# Designing a nanobody against a HEPN AbiU2-like protein

Our target is a HEPN AbiU2-like domain-containing protein from Burkholderiales.

Target sequence: MASFDEVGFLSDDLEGWQTAARELFAGPFEFAGRANEMGMRMRKAFDLNELREEVKWAIAGFVRALGAFQGGILMASRGALPEARALARLCTESVIVTAGLAKVEGTLERLREDDAAHDLGVCNRVLELNGNDAGDERLEIFRRRKAEIEAQYDRPRSLKLATLAHESDLTLLYELSYRFTSGNGAHATLGAFVRHMREGIDGEPDAYFFGPDTSDMASTLLCANAAAIHLINLAVDSMGLGEFNAERGDLTLHWNILRPDLEAASAAEGLD

Starting nanobody, numbered sequentially along the chain: EVQLVESGGGLVQAGGSLRLSCVASGITSTIKHIAWYRQPPGNERDWVATINDKHKLFADSVKGRFTVSRDNAKNTLYLQMNSLEPEDTATYYCWDGERLIWGQGTLVTVSS

The two are predicted to dock like this:
Amino acid sequence: MASFDEVGFLSDDLEGWQTAARELFAGPFEFAGRANEMGMRMRKAFDLNELREEVKWAIAGFVRALGAFQGGILMASRGALPEARALARLCTESVIVTAGLAKVEGTLERLREDDAAHDLGVCNRVLELNGNDAGDERLEIFRRRKAEIEAQYDRPRSLKLATLAHESDLTLLYELSYRFTSGNGAHATLGAFVRHMREGIDGEPDAYFFGPDTSDMASTLLCANAAAIHLINLAVDSMGLGEFNAERGDLTLHWNILRPDLEAASAAEGLD
Amino acid sequence: EVQLVESGGGLVQAGGSLRLSCVASGITSTIKHIAWYRQPPGNERDWVATINDKHKLFADSVKGRFTVSRDNAKNTLYLQMNSLEPEDTATYYCWDGERLIWGQGTLVTVSS
């Protein structure tokens, strides 16, 4: 139907390219497929009876992380690497929050306080942008929410993801994600924009790249797959899915064989 | 202004070989992402191969039979086509994925 040249990554004509890319990176894509298949079965296996409230929220976090993982793999397979890295970051962040909910006492209340801090910031910005007009009835929902938060908290504290990662024994996963998103996959910055620019002889841009890319594929798949294996381990070890323990062991063996080669390939990308 | 010019097309018997060239002019730097496409008669343009600064990728229909290479001194990309089949008959285009420009195409006809 419409070609990549006409509609970009929304095109139906990437199937050949996707097949070739999956073959070139067969190891990490095969692992991703196995992790995904297990994650999909785990999603159906959670026993919803008599769970602690924190675990119920952790199951929602599991589902969110699984979706972000799938989105990251879909984007990677199409060569949309900045987008894949953003979704791999979201997957990692969801794993860390899920781990906190499953393993760290008090996490749910800390997350509620974090939400309140965010909401207060939003309320303050909306009210300021509208001149803090006390007579504007459209602003009443924001004034009410602000008052509720201030009645509940003297000063609601944000929860730093790095702190939760440390408490959840996931510091290395967090640091891996941070390293790859320092290229700003999640944020619109000049550093992120430079990746699309090509400079001519005079140092001025003479081209802007838009197309399927493999140049950061190894590091992208490393980040996504690391998040996926941690999610699966968390579900087995801390979320009541011990029935998957033998299968998780086999997947972990697969990861341990794959990871060194994928890490080496990822490091080689950075040398250029 | 950047231009891509393909050459090397022609008539060849099945089982034969051809080497296509794509010469880039008006460029001040090496093209890092460049591809070959082909358009069979009466059909849409299909992806054939990509070369970038790290990898070479090939469509399944040509894998093992086609290779790509480049000569940076001549700003030229090559498509070496071996073991040609009648199904390879098409107009072959070179595409610069960095500047989003196409060459004019070169016709390859493979007779049975």

Every complex here is a computed model, and every binding outcome is a prediction, not a measurement.

## T28I and R99E

We begin with two binder residues that reach the target's Asp206. Thr28 in CDR1 hydrogen-bonds to it and rests on the target's Ile201, while Arg99 in CDR3 forms a salt bridge with it and lies against the target's Ala207.

Once T28I and R99E are made, the predicted interaction is severely undermined. No reliable complex emerges. Isoleucine has no hydroxyl and glutamate should repel aspartate, so either mutation could be responsible.

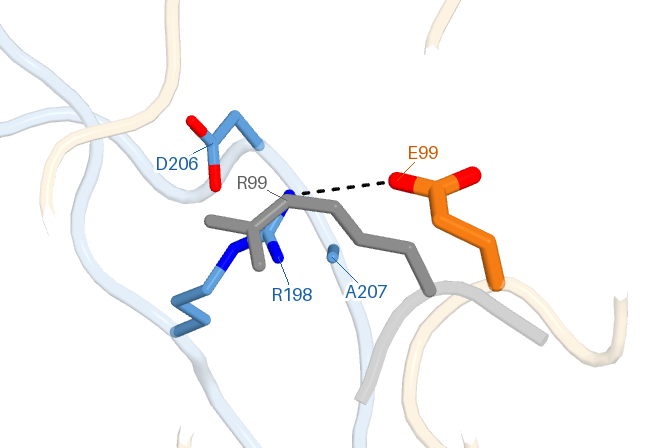
R99E beside target Arg198, Asp206 and Ala207, with the old side chain gray, the new one orange and the target's residues blue. Dashes in these pictures mark polar contacts in a single prediction; a bond that most other predictions lack is treated as absent in the text.

## F58L

Next, the binder's Phe58 in CDR2, which only grazes the target's Ala20, becomes leucine.

The F58L mutant should bind about as well as the current lead, still our starting sequence. Leucine makes the same faint contact, suggesting that the ring adds little. We keep phenylalanine.

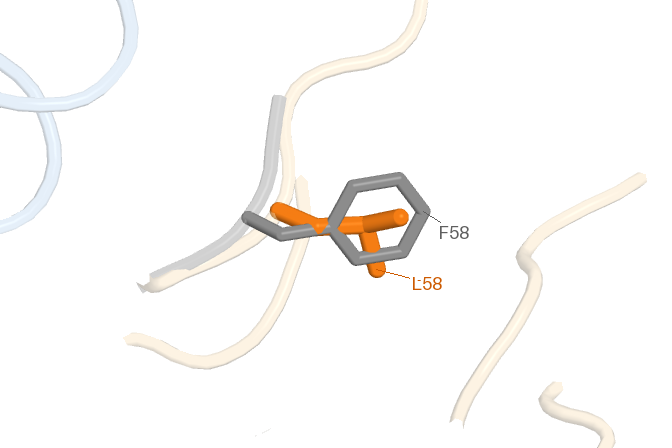
F58L, with no target residue near enough to be drawn.

## N52D

Also in CDR2, the binder's Asn52 hydrogen-bonds to the target's Thr214. Aspartate keeps the shape and adds a negative charge.

The N52D candidate is a keeper, predicted to bind better, and becomes the current lead. Asp52 nestles against Thr214 and adds a hydrogen bond to its backbone. The binder's His33 and Lys54 also gain packing, with the target's Asp213 and Glu269 respectively. A carboxylate is a good hydrogen-bond acceptor, and that apparently outweighs having the like-charged Asp213 nearby.

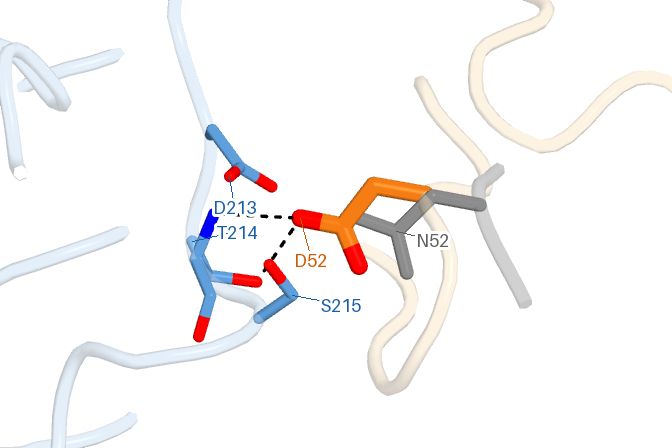
N52D next to target Asp213, Thr214 and Ser215.

## D52W and G97Y

Now two aromatics go into the binder. Tryptophan replaces Asp52, partner of the target's Thr214, and tyrosine replaces Gly97 in CDR3, which skims the target's Phe209 and Phe210.

With D52W and G97Y, predicted binding goes sharply down. The model finds no convincing arrangement. Tryptophan probably cannot fit or bond as aspartate does, though tyrosine may share the blame.

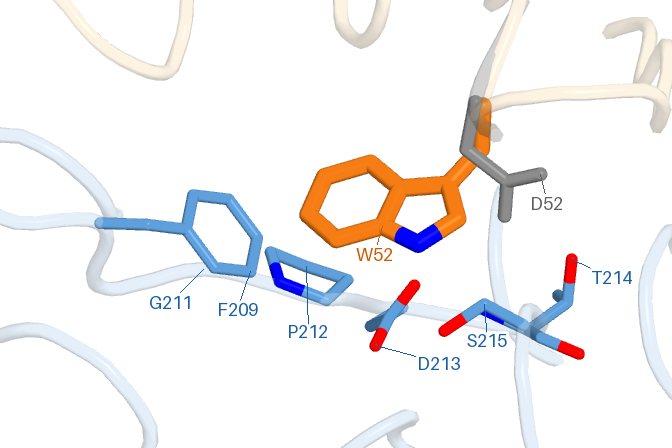
D52W laid onto the earlier design's pose, among target residues Phe209 and Gly211 through Ser215.

## K32E, D53R, K54R and H55N

Here the binder's Lys32 lightly touches the target's Arg198, and Asp53 brushes the target's Ser215. Lys54 lies against the target's Ser215 and Glu269 and bonds to the backbone of Leu271. His55 contacts the target's Leu24, Phe25 and Thr214, hydrogen-bonding to the last.

Once these four mutations are made, the modelled interaction is strengthened, and all four enter the current lead. Glu32 forms a salt bridge with Arg198. Arg53 pairs with the target's Asp216 and Asp272, and Arg54 also reaches Asp272. Asn55 gives up Phe25 but adds a bond to the Thr214 backbone. Better charge matching is a plausible explanation, although we cannot credit any single mutation.

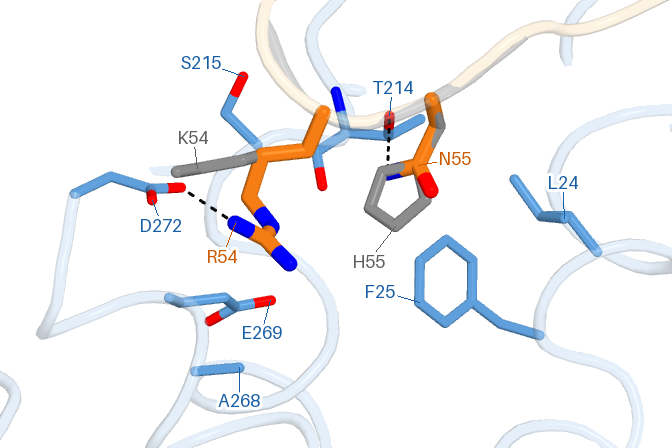
K54R and H55N with target Leu24, Phe25, Thr214, Ser215, Glu269 and Asp272.

## T28S, T50Y, D52V and G97I

The binder's Thr28 touches the target's Gly200 and Ile201 and bonds to Ile201 and Asp206. Asp52 holds the target's Thr214, while Thr50 and Gly97 just reach the target's Trp17 and Phe209–Phe210, respectively.

This mutant should bind far less avidly than the current lead. Tyr50 does settle against Trp17, but Ser28 has no lasting contact, and Val52 and Ile97 only skim the surface. Valine's side chain cannot hydrogen-bond, so losing that hold on Thr214 is one likely cost.

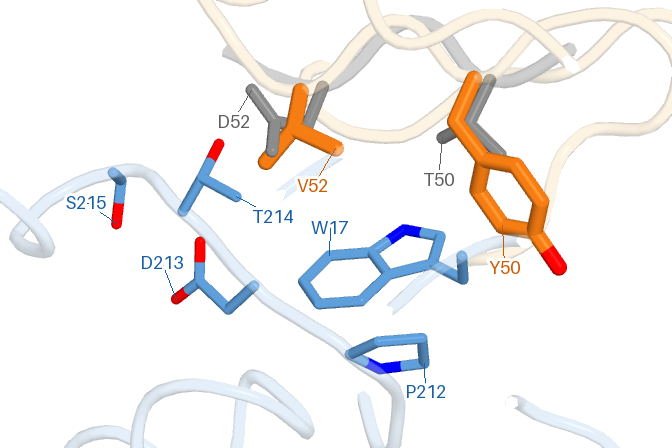
D52V and T50Y near target Trp17, Asp213, Thr214 and Ser215.

## E32R and H33L

In CDR1, the binder's Glu32 pairs with the target's Arg198. Its neighbour His33 lies against the target's Phe209 and Asp213 and hydrogen-bonds to that aspartate.

The E32R/H33L candidate is one to drop, with weaker predicted binding. Arg32 now presses against another positive charge. Leu33 touches the target's Phe209, Gly211 and Pro212 but loses Asp213. The extra nonpolar contact seemingly cannot repay the lost polar pairings.

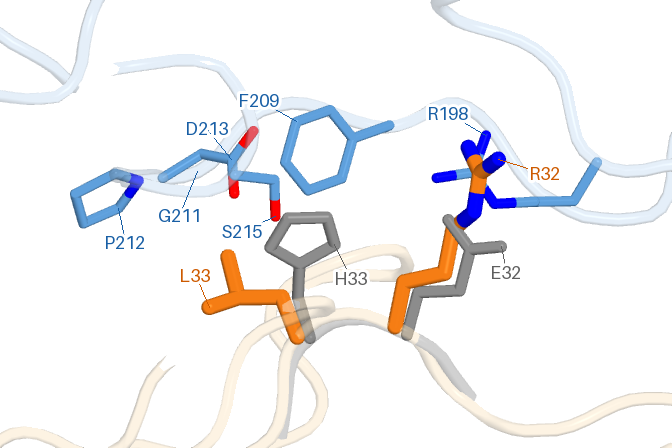
H33L and E32R facing target Arg198, Phe209, Gly211, Pro212 and Asp213.

## D52R, R54G, G97K and L100Y

This candidate changes the binder's Asp52, bonded to the target's Thr214, and Arg54, which meets the target's Ser215, Glu269 and Asp272. It also changes Gly97, at the fringe of the target's Phe209, and Leu100, which has no consistent partner.

For this set, computed binding goes steeply down, and no trustworthy pose is found. Arginine might seem suited to the target's Asp213, but it is much longer than aspartate and lacks its acceptor atoms. Glycine also removes the salt bridge from position 54, so the cause stays open.

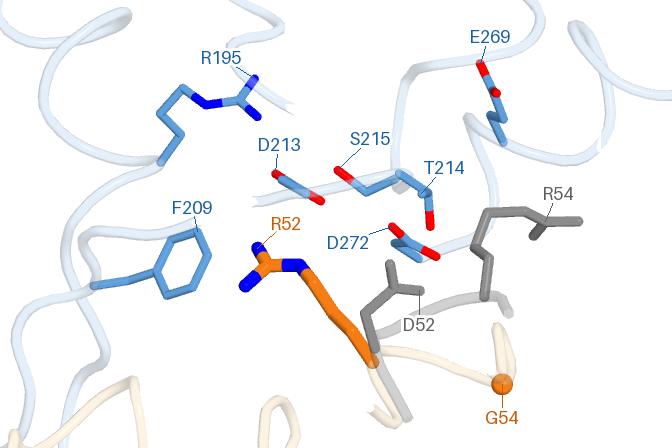
D52R and R54G around target Asp213, Thr214, Ser215, Glu269 and Asp272.

## H33Q and D52S

These replacements both stay polar. The binder's His33 bonds to the target's Asp213 and touches Phe209, while Asp52 bonds to the target's Thr214.

Once H33Q and D52S are made, the predicted interaction is badly weakened. Gln33 keeps Phe209 but bonds to the backbone of the target's Pro212 instead of Asp213. Ser52 scarcely reaches Thr214, and the binder's Asn55 loses its bond to that residue's backbone. Polarity alone appears insufficient here; length and geometry probably matter too.

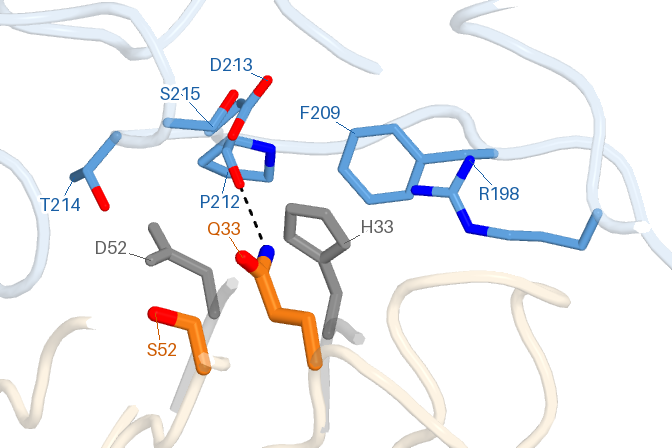
H33Q and D52S alongside target Phe209, Pro212, Asp213 and Thr214.

## T50V and N55L

The binder's Thr50 grazes the target's Trp17. Asn55 rests on the target's Leu24 and Thr214, bonding to the threonine's side chain and backbone.

The T50V/N55L mutant should bind much more weakly than the current lead. It yields no dependable complex. Histidine and asparagine at 55 both hydrogen-bond to Thr214, which leucine's side chain cannot do. That is my main suspect, though T50V is never tested alone.

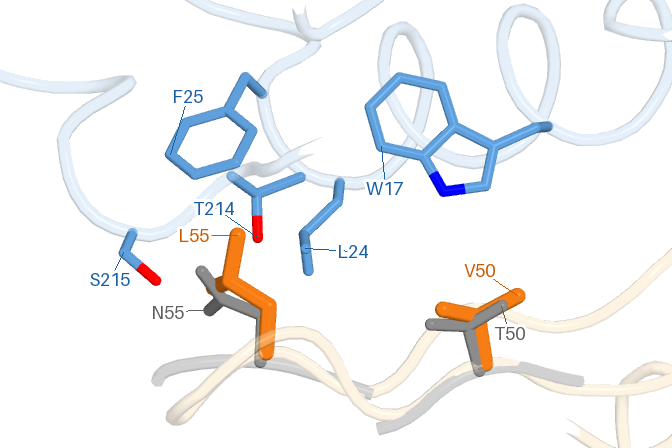
N55L and T50V laid onto the earlier design's pose, near target Trp17, Leu24, Phe25 and Thr214.

## T50V, D52T, N55L and G97F

The same pair returns, joined by mutations at the binder's Asp52, which shares the target's Thr214 with Asn55, and Gly97, at the edge of the target's Phe209 and Phe210.

We drop this candidate, as it is expected to bind far worse. Again there is no credible pose. Since T50V and N55L already do this together, we learn little about Thr52 or Phe97, except that they offer no rescue.

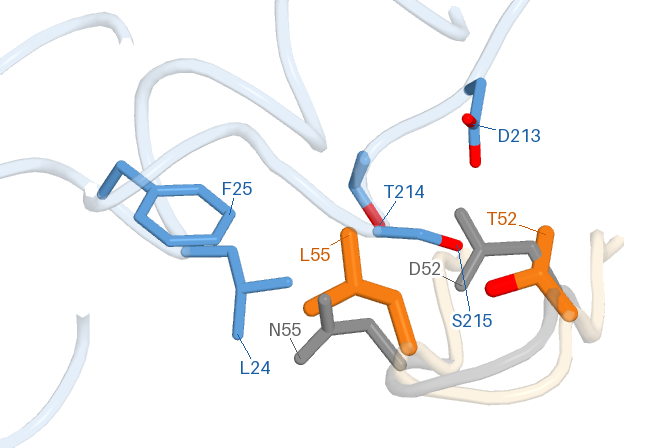
N55L and D52T laid onto the earlier design's pose, near target Leu24, Asp213, Thr214 and Ser215.

## T28L, D52N, R53H and L100K

The binder's Thr28 engages the target's Ile201 and Asp206, Asp52 holds the target's Thr214, and Arg53 pairs with the target's Asp216 and Asp272. Leu100 has no regular contact.

With these four, predicted binding falls a long way, leaving no reliable complex to inspect. Our starting design docks with Asn52, so that reversal alone is an unlikely explanation. Weakening several polar contacts together may be too much.

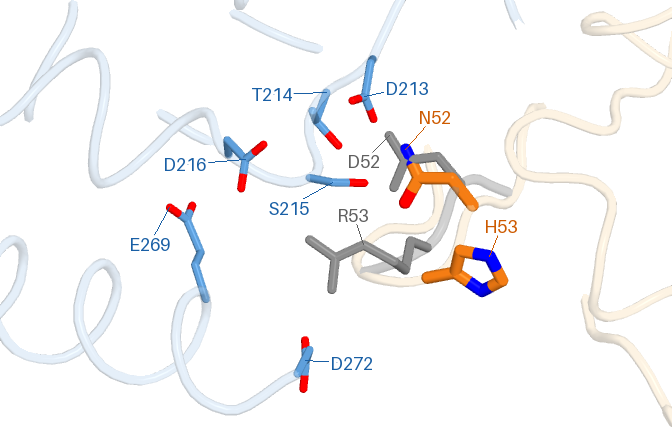
D52N and R53H laid onto the earlier design's pose, by target Asp213, Thr214, Asp216 and Asp272.

## S29K, R53L, R54Y and K56N

The binder's Ser29 and Lys56 lightly touch the target's Glu199 and Leu24, respectively. Arg53 and Arg54 both rest on the target's Ser215 and pair with Asp272, and Arg53 also reaches Asp216.

Once these mutations are made, the modelled interaction is undermined. Lys29 gains a salt bridge with Glu199, and Tyr54 bonds to the backbone of the target's Glu269, but Leu53 and Asn56 hardly engage. Removing both positive charges beside this acidic patch probably outweighs the gains.

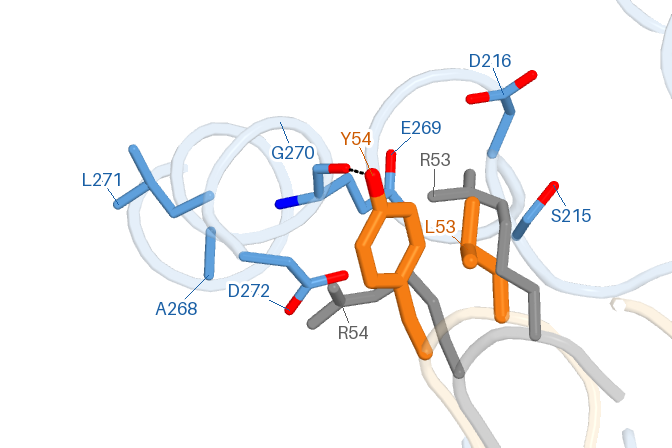
R54Y and R53L by target Ser215, Asp216, Glu269 and Asp272.

## I31L, I34M, K56P and G97Q

The binder's Ile31 and Ile34 make no sustained contact. Lys56 brushes the target's Leu24, and Gly97 brushes the target's Phe209 and Phe210.

This mutant should bind much as the current lead does, and we leave it aside. Gln97 lies against Phe209 and bonds to the Phe210 backbone, while the other replacements stay peripheral. Elsewhere, the binder's His33, Trp47 and Lys63 lose packing with the target's Asp213, Ala20 and Glu23, respectively. Gains and losses may simply cancel.

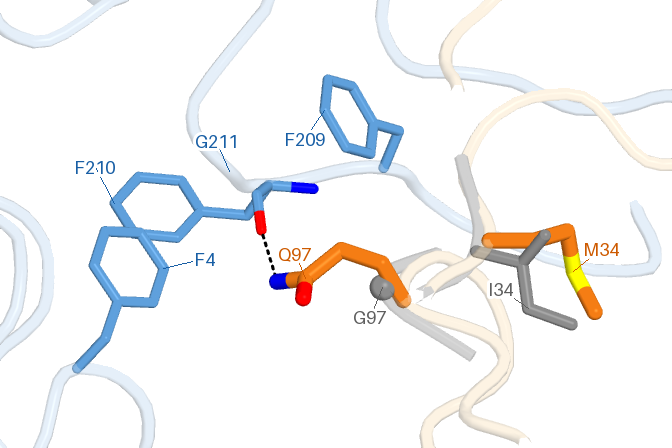
G97Q and I34M with target Phe4, Phe209, Phe210 and Gly211.

## K56S and G97Q

Now glutamine at the binder's position 97 comes with serine at 56. The residues replaced, Gly97 and Lys56, have only glancing contacts, with the target's Phe209–Phe210 and Leu24, respectively.

The K56S/G97Q candidate is a keeper, with better predicted binding, and becomes the current lead. Ser56 still only grazes Leu24, while Gln97 rests against Phe209. Filling the space beside that ring may help, but the previous candidate also has Gln97 and gains nothing, so its companions evidently matter.

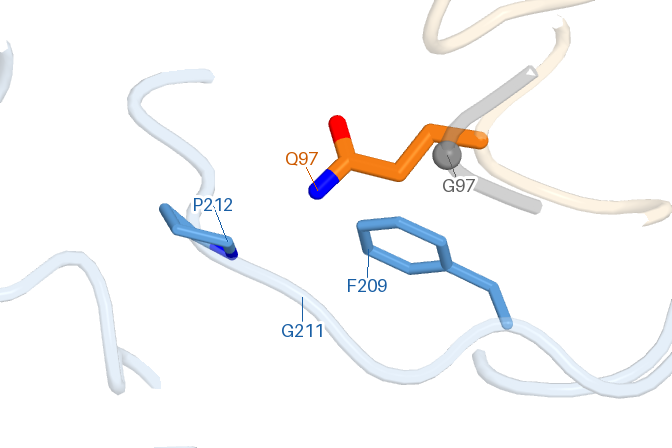
G97Q beside target Phe209, Gly211 and Pro212.

## G26A, T28I, R53H and F58R

In the current lead, the binder's Gly26 skims the target's Ile201 and Thr28 rests on it. Arg53 now contacts the target's Ser215, with a backbone hydrogen bond, and no longer shows its salt bridges. Phe58 grazes the target's Ala20.

For this combination, predicted binding goes down. Ala26 and Ile28 both lose Ile201, and Arg58 stays marginal. His53 keeps Ser215 and bonds to the target's Asp272, but the binder's His33 and Arg54 lose some packing. The loosened CDR1 contact is one possible cause.

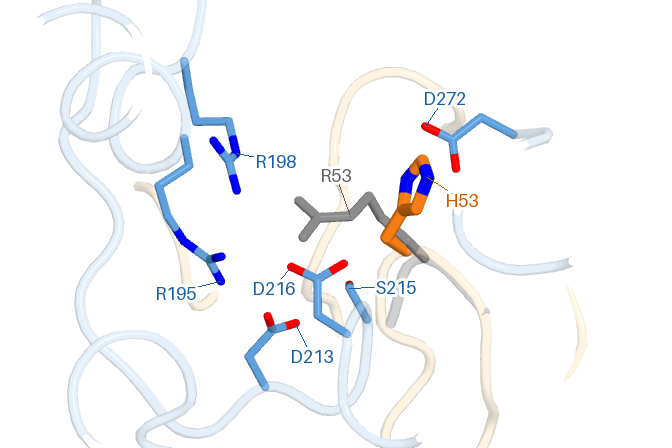
R53H among target Asp213, Ser215, Asp216 and Asp272.

## L57N

The binder's Leu57 in CDR2 sits among the target's Trp17, Ala20, Ala21 and Thr214. Asparagine is similar in size, but polar.

Once L57N is made, the predicted interaction is greatly weakened. Asn57 bonds to the backbone at Trp17 and Ala21, yet keeps packing only with Ala20. Because this mutation stands alone, we can reasonably infer that the site prefers a hydrophobic side chain, even over new hydrogen bonds.

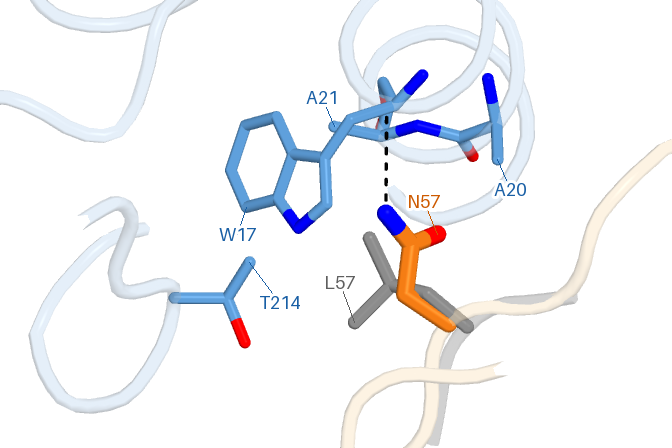
L57N against target Trp17, Ala20, Ala21 and Thr214.

## What this target wants

The best design overall carries K32E, N52D, D53R, K54R, H55N, K56S and G97Q. It is predicted to bind far better than the start, with moderate confidence in the modelled interface.

Final sequence: EVQLVESGGGLVQAGGSLRLSCVASGITSTIEHIAWYRQPPGNERDWVATIDRRNSLFADSVKGRFTVSRDNAKNTLYLQMNSLEPEDTATYYCWDQERLIWGQGTLVTVSS

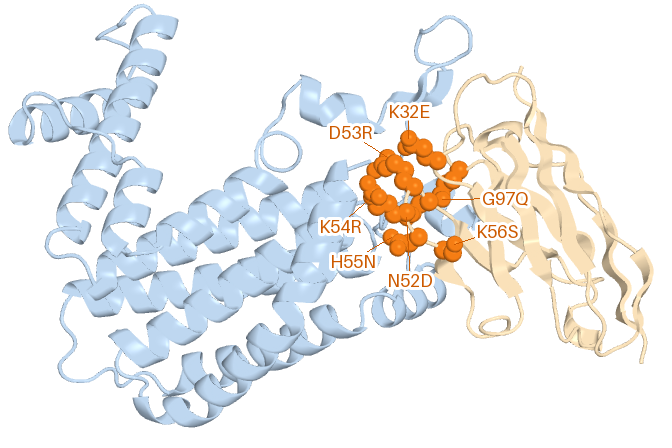
The whole final complex, with the target pale blue, the binder pale orange and side chains that differ from the start as orange spheres.

The predictions favor a binder with short, polar side chains around the target's Thr214, namely Asp52 and Asn55, and with His33 bonding to the target's Asp213. Beside them, they favor hydrophobic Leu57 against the target's Trp17 helix, which the binder's Trp47 also touches. The evidence is cleanest for Asp52 and Leu57, each tested by a single mutation.

Around that centre, the models favor matched charges: the binder's Glu32 and Glu98 at the target's Arg198, Arg99 at Asp206, Lys63 at Glu23, and arginines at 53 and 54 toward Ser215 and the acidic C-terminus. They also retain the binder's Thr28 on the target's Ile201 and Gln97 on Phe209. These preferences rest on grouped mutations or contacts alone.

Finally, the predictions argue against replacing the binder's Asp52, putting a polar residue at 57, or giving up hydrogen bonding at 33 and 55. They also disfavor like charges facing the target's Arg198 or Asp206, and trading an established contact for a new one at the rim.